# Reading a minibinder interface on an ABM domain protein

The target is an ABM domain-containing protein from Chloroflexota.

Target sequence: MYGTVAHFRVKPGHRDDLNTLIQEWNTERRPKIQGAVSGYLVNLDSDPQAMIMVGIFENKEVYQANADDPEQDAWFQRLMGHLEAEPEWHDGEFIAT

The binder is an 85-residue minibinder.

Starting sequence: LSIDRARLEELLKKVPARARVFFLRIAEMIDDFQRGEDGGLSREERERELKKEIRKRMRRFRENVSQAQSEEVQQLFRVVERALA

The target's site has a helical side (Lys60, Tyr63, Gln64, Ala67, Asp68, Asp73, Phe76, Gln77, Met80) and a strand side (Tyr2, Glu88, Trp89, His90, Asp91), with Glu86 in a loop. It mixes acidic groups with aromatic surfaces.

All structures and binding outcomes here come from computation, and none is measured. Each design is made from, and compared with, the best so far, called the baseline. Swapped residues always belong to the binder, and the partners they contact belong to the target.

## 1. A17K and S66W

Ala17, in helix 2, packs against Asp73 and Phe76, and its backbone hydrogen-bonds to Asp73. Ser66, in a loop, bonds to Asp91 through both backbone and side chain.

The predicted loss is large, and no reliable binding arrangement emerges. Both swaps put bulk where a small residue lies close to the target, so crowding is plausible at either.

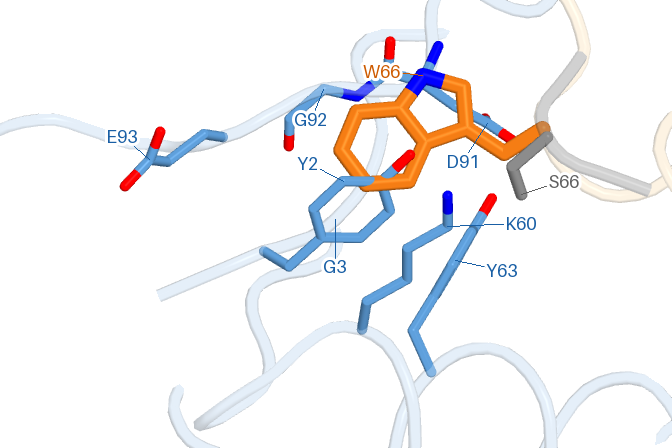
S66W overlaid on the earlier pose near target Tyr2, Tyr63 and Asp91, with the old side chain gray, the new one orange and target residues blue. Only one of the repeated predictions is pictured each time, with dashes for its possible hydrogen bonds; the text counts only contacts that most of the models share.

## 2. A17I, R18M and F22E

All three lie in helix 2. Ala17 sits against Asp73 and Phe76, while Phe22 grazes Glu86. Arg18 hydrogen-bonds to Tyr63, rests on Trp89 and forms a salt bridge with Asp91.

The modelled interface deteriorates sharply, leaving no trustworthy placement. Isoleucine adds branching, methionine lacks arginine's polar tip, and glutamate brings negative charge toward Glu86. Any could contribute.

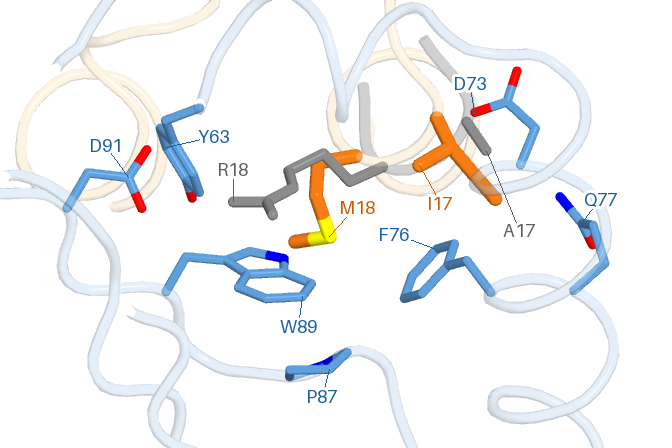
A17I and R18M overlaid on the earlier pose, with target Tyr63, Asp73, Phe76, Trp89 and Asp91.

## 3. R20E, F22I and V65W

Arg20, in helix 2, pairs with Asp73, and Phe22 skims Glu86. Val65, in the loop after helix 3, leans on Trp89.

The combination is computed to be strongly unfavorable, and its position on the target is uncertain. Glu20 would turn attraction to Asp73 into repulsion, and tryptophan may not fit valine's space.

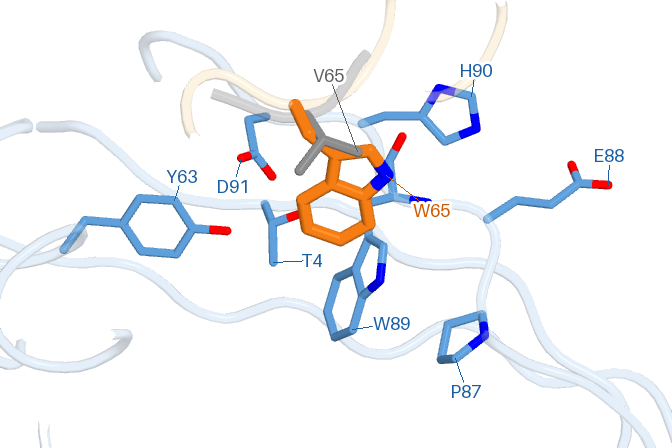
V65W overlaid on the earlier pose, near target Tyr63, Trp89 and Asp91.

## 4. R60H and S70R

Arg60, in helix 3, only brushes Glu88. The loop residue Ser70 has no lasting partner.

The result is a predicted gain, and both swaps enter the baseline. His60 hydrogen-bonds to the backbone of Trp89. Arg70 forms a salt bridge with Asp68 and bonds to the backbone of Gln64. Two underused positions now have polar partners, which probably explains the gain, though their shares cannot be separated.

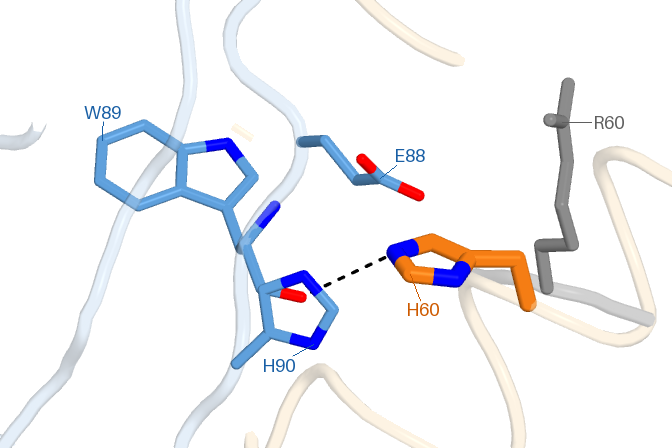
R60H beside target Glu88, Trp89 and His90.

## 5. Q34N and V65S

Gln34, in helix 2, makes no regular contact with the target. Val65 rests on Trp89.

A large predicted loss follows, with no dependable model of the complex. Serine gives up nonpolar surface, and asparagine suits helices less well than glutamine, but the cause is unresolved.

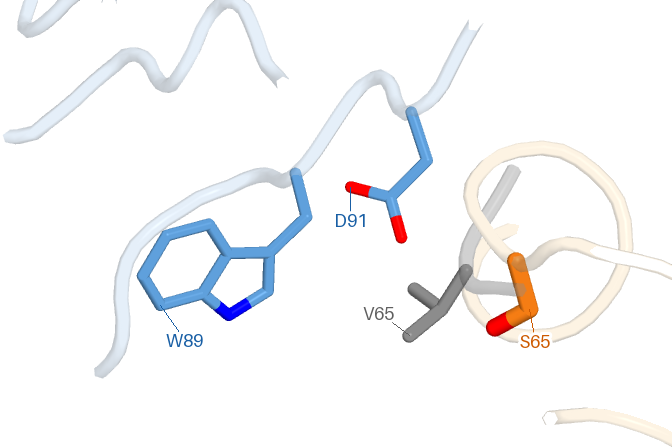
V65S overlaid on the earlier pose, beside target Trp89 and Asp91.

## 6. N64A and V65A

Asn64, in helix 3, shares a backbone-to-backbone hydrogen bond with Asp91. Its neighbor Val65 packs against Trp89.

The modelled interface deteriorates greatly. Ala64 keeps the backbone bond, but Ala65 hardly reaches Trp89 or Asp91. The binder also loses its Pro16 contact with Ala67, its Arg18 bridge to Asp91 and its Arg70 bond to Gln64. Trimming both neighbors may let the whole binder shift.

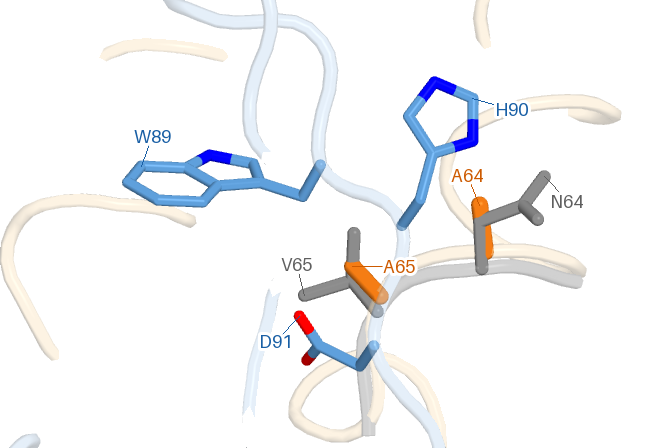
N64A and V65A with target Trp89, His90 and Asp91.

## 7. A17R and H60S

Ala17 nestles against Asp73 and Phe76, and His60 bonds to the backbone of Trp89.

This pair is computed to be highly unfavorable, and no convincing complex forms. Arginine matches Asp73 in charge but may lack room, while serine is probably too short to replace histidine.

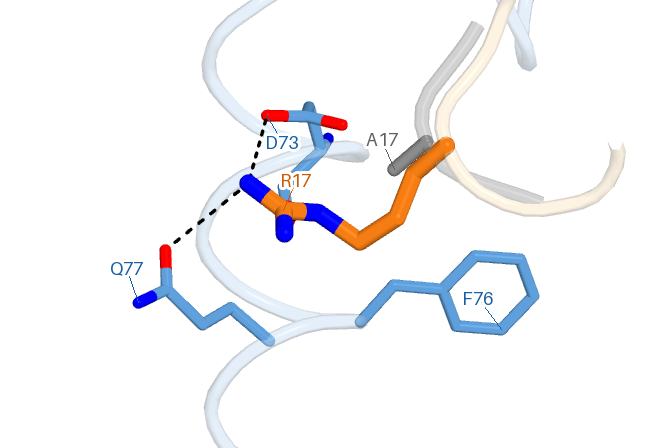
A17R near target Asp73, Phe76 and Gln77.

## 8. R57K and Q67F

Arg57, in helix 3, lightly touches Glu86. The loop residue Gln67 just reaches the target's Ala67.

The modelled interface improves, and both swaps are kept. Lys57 makes a salt bridge with Glu86, and Phe67 packs on Ala67. The binder's Ser66 gains a backbone bond to Gln64 as Arg70 loses its bond there. A better-placed charge and added nonpolar contact may both help.

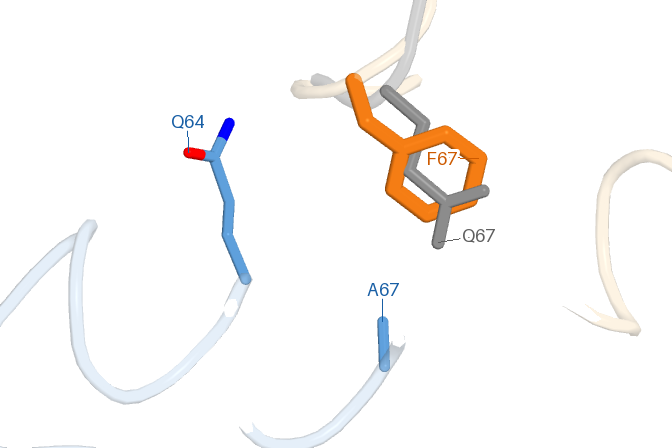
Q67F beside target Gln64 and Ala67.

## 9. A17S, R25S and V65S

Ala17 contacts Asp73 and Phe76, Arg25 in helix 2 lies against Glu86, and Val65 meets Trp89.

Predicted binding is essentially unchanged, so the baseline stays. Ser17 keeps the backbone bond to Asp73 and adds a side-chain bond, but leaves Phe76. Ser25 bonds to Glu86, and Ser65 grazes Asp91. The binder's Phe67 gains contact with Gln64, while Arg20 loses its salt bridge. These changes may cancel. Serine at 65 is evidently tolerable in this setting.

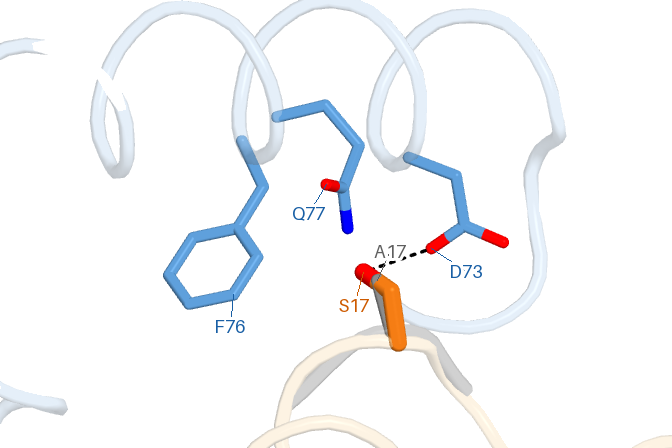
A17S with target Asp73, Phe76 and Gln77.

## 10. P16Y, H60Y and S66M

The loop residue Pro16 packs on Ala67, and His60 on Glu88 and His90. Ser66 touches Tyr2 and bonds to Gln64 and Asp91.

The predicted loss is large. Tyr16 only skims Ala67 and Asp68, and Tyr60 bonds to the Trp89 backbone but leaves His90. Met66 spreads onto Lys60, Tyr63 and Gln64, keeping only its backbone bond to Asp91. The binder's Ala17 loses its bond to Asp73, and Arg18 leaves Phe76. Extra packing apparently cannot replace well-placed hydrogen bonds.

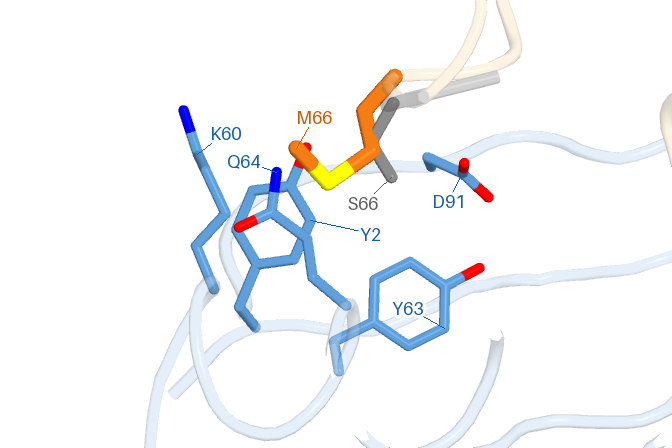
S66M among target Tyr2, Lys60, Tyr63, Gln64 and Asp91.

## 11. A17V, R25K and R70K

Ala17 bonds through its backbone to Asp73, Arg25 rests on Glu86, and Arg70 pairs with Asp68.

The modelled interface deteriorates markedly. Both lysines preserve the arginines' contacts. Val17 packs on Asp73, Phe76 and Gln77, but the backbone bond disappears. The binder's Pro16 also leaves Ala67, and Val21 leaves Phe76. This suggests that even valine can prop helix 2 away from the target, although that swap is not isolated.

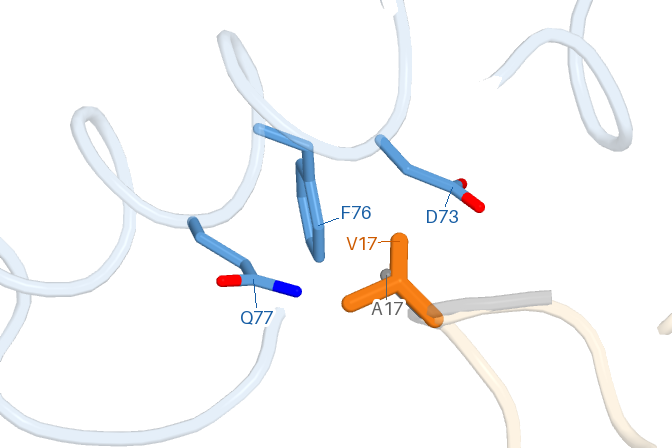
A17V against target Asp73, Phe76 and Gln77.

## 12. R18M, R20K and K57Q

Arg18 bonds to Tyr63 and lies on Phe76 and Trp89. Arg20 and Lys57 form salt bridges with Asp73 and Glu86, respectively.

These swaps are computed to be very unfavorable. Met18 retains the aromatic packing without the hydrogen bond, Lys20 and Gln57 find no stable partners, and the binder's His60 leaves His90. Lost polar contacts are the likely cost. Lysine keeps arginine's charge but has less reach.

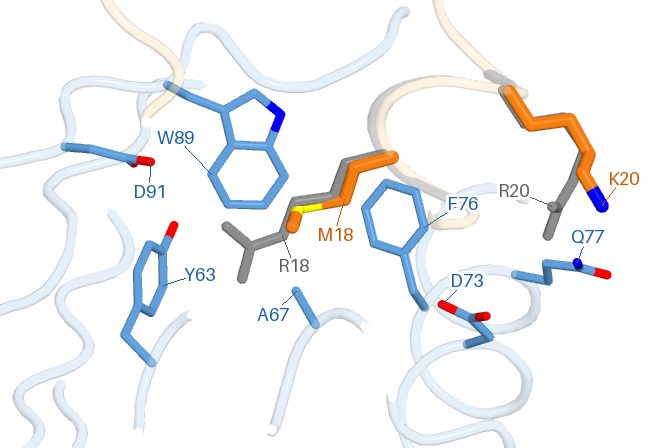
R18M and R20K near target Tyr63, Asp73, Phe76 and Trp89.

## 13. V21L and R25N

Val21, in helix 2, packs against Phe76 and Met80. One turn along, Arg25 lies on Glu86.

Here the model gives a predicted loss. Leu21 holds Phe76 but not Met80, and Asn25 scarcely meets Glu86. The binder's Lys57 bridge and His60 contact with His90 also go, so a changed fit in helix 2 may be disturbing helix 3.

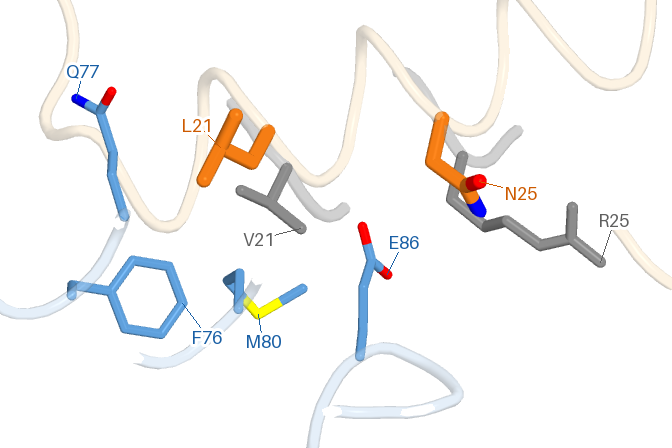
V21L and R25N with target Phe76, Met80 and Glu86.

## 14. V21R, V65W and F67L

Val21 covers Phe76 and Met80, Val65 touches Trp89, and Phe67 rests on the target's Ala67.

The predicted loss is severe, and the binder cannot be placed with confidence. Arginine brings charge to a nonpolar patch, and tryptophan again adds bulk at 65. Both are plausible causes, and the effect of Leu67 is unknown.

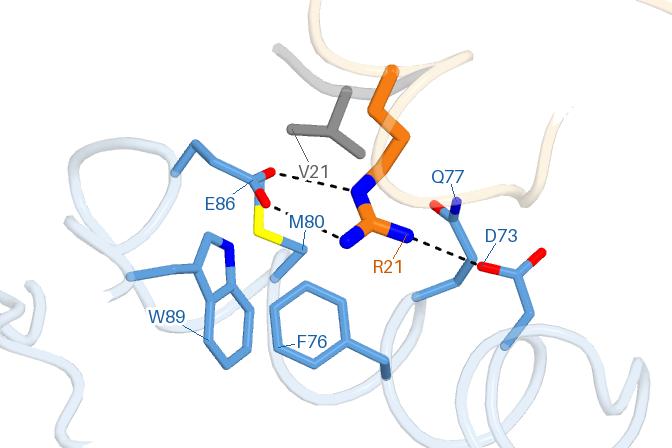
V21R near target Phe76, Met80 and Trp89.

## 15. N64M and R70H

Asn64 packs on His90 and makes its backbone bond to Asp91. Arg70 pairs with Asp68.

The modelled interface deteriorates substantially. Met64 keeps both of asparagine's contacts, whereas His70 has no consistent partner. Histidine is shorter and mostly uncharged, so the missing salt bridge is the visible suspect, though methionine may carry its own cost.

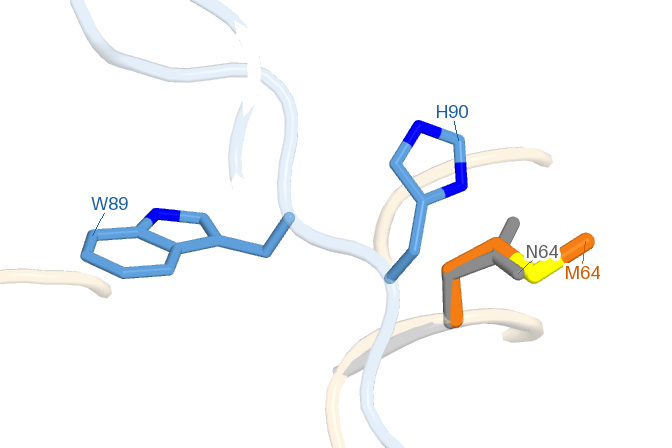
N64M beside target Trp89 and His90.

## 16. V21K, R25E and S66T

Val21 contacts Phe76 and Met80, and Arg25 contacts Glu86. Ser66 lies against Tyr2 and bonds to Gln64 and Asp91.

The set is computed to be strongly unfavorable. Lys21 leaves Phe76, and Glu25 sits close to the like-charged Glu86. Thr66 bonds to Tyr2 and Lys60 but loses the Gln64 bond and the side-chain bond to Asp91. The binder's Lys57 bridge and His60 contact with His90 vanish too. Repulsion and poorer fit probably combine.

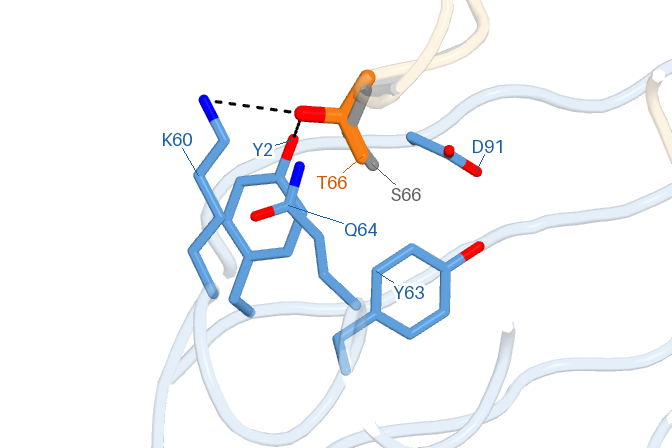
S66T among target Tyr2, Lys60, Tyr63, Gln64 and Asp91.

## 17. E10A, F22L and V65S

Glu10, in helix 1, has no steady partner. Phe22 brushes Glu86, and Val65 packs on Trp89.

This design brings a predicted gain and becomes the baseline. Ala10 and Leu22 add no contacts, and Ser65 only grazes Trp89 and Asp91. However, the binder's Phe61 now packs on Trp89, and Phe67 extends onto Tyr63 and Gln64. A smaller residue at 65 may let these rings settle. Since V65S also appears in designs 5 and 9, its effect seems to depend on the surrounding sequence.

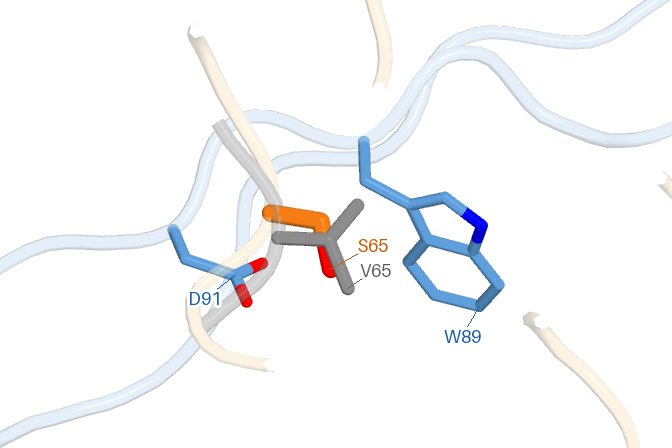
V65S beside target Trp89 and Asp91.

## 18. H60F and N64S

His60 packs on Glu88 and His90 and bonds to the Trp89 backbone. Asn64 touches His90 and bonds to Asp91.

The modelled interface deteriorates. Phe60 preserves the packing, but its ring cannot supply the hydrogen bond. Ser64 keeps the backbone bond and leaves His90. Either loss could account for the decline.

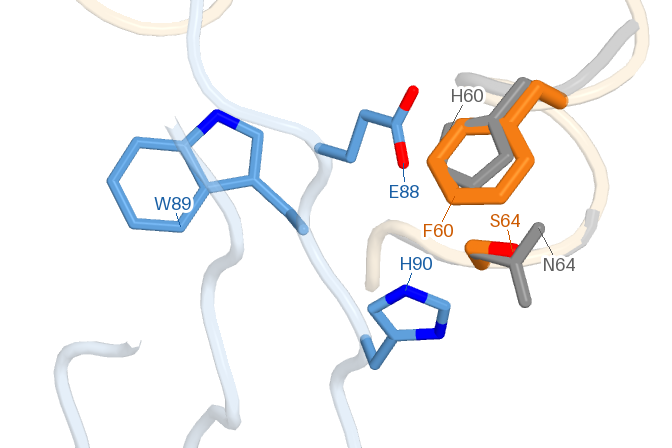
H60F and N64S along target Glu88, Trp89 and His90.

## 19. P16F and V21I

Pro16 rests on Ala67, and Val21 on Phe76 and Met80.

The outcome is a large predicted loss. Both replacements keep those partners, and the binder's Arg18 regains its bridge to Asp91, but Ala17 loses its backbone bond to Asp73. Added bulk, or the loss of proline's rigidity, may displace the start of helix 2.

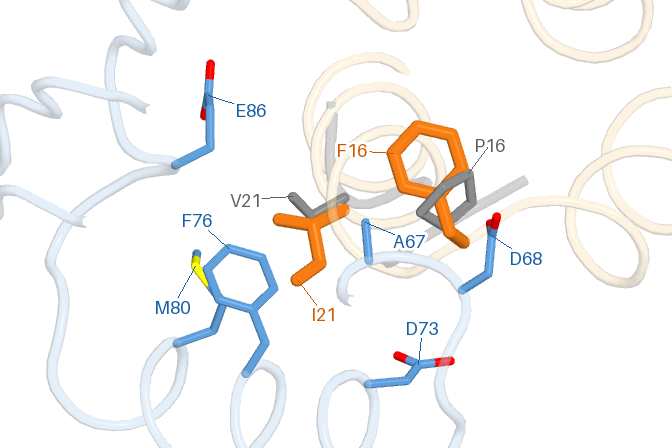
P16F and V21I near target Ala67, Asp73, Phe76 and Met80.

## What this target wants

Design 17 is the best overall, with a large predicted gain over the start and a confidently modelled interface. It carries E10A, F22L, R57K, R60H, V65S, Q67F and S70R.

Final sequence: LSIDRARLEALLKKVPARARVLFLRIAEMIDDFQRGEDGGLSREERERELKKEIRKKMRHFRENSSFAQREEVQQLFRVVERALA

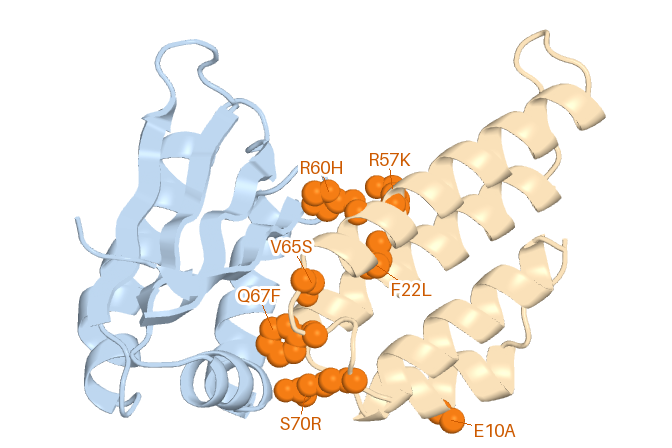
The whole final complex, with the target pale blue, the binder pale orange and side chains that differ from the start as orange spheres.

Because swaps come in groups, preferences at single positions remain inferences. Around helix 2, the predictions favor a close fit: binder Pro16 on Ala67, a small residue at 17 whose backbone reaches Asp73, and Val21 on Phe76 and Met80. Binder Arg18 both packs among the target's aromatic rings and bonds to Tyr63.

Along the target's strand, the predictions favor binder His60, which combines packing with a bond to the Trp89 backbone, and Asn64, which meets His90 and the Asp91 backbone. A small hydroxyl-bearing Ser66 links Gln64 and Asp91. Binder Phe61 covers Trp89 and Phe67 covers Tyr63, Gln64 and Ala67, and with these rings in place serine serves at 65.

The target's acidic residues are best met, in these models, by positive charges that reach them: binder Arg20 to Asp73, Lys57 to Glu86 and Arg70 to Asp68. The predictions argue against bulk at binder positions 16, 17, 65 and 66, larger or charged residues at 21, negative charge near Asp73 or Glu86, and swaps that keep packing while giving up a hydrogen bond.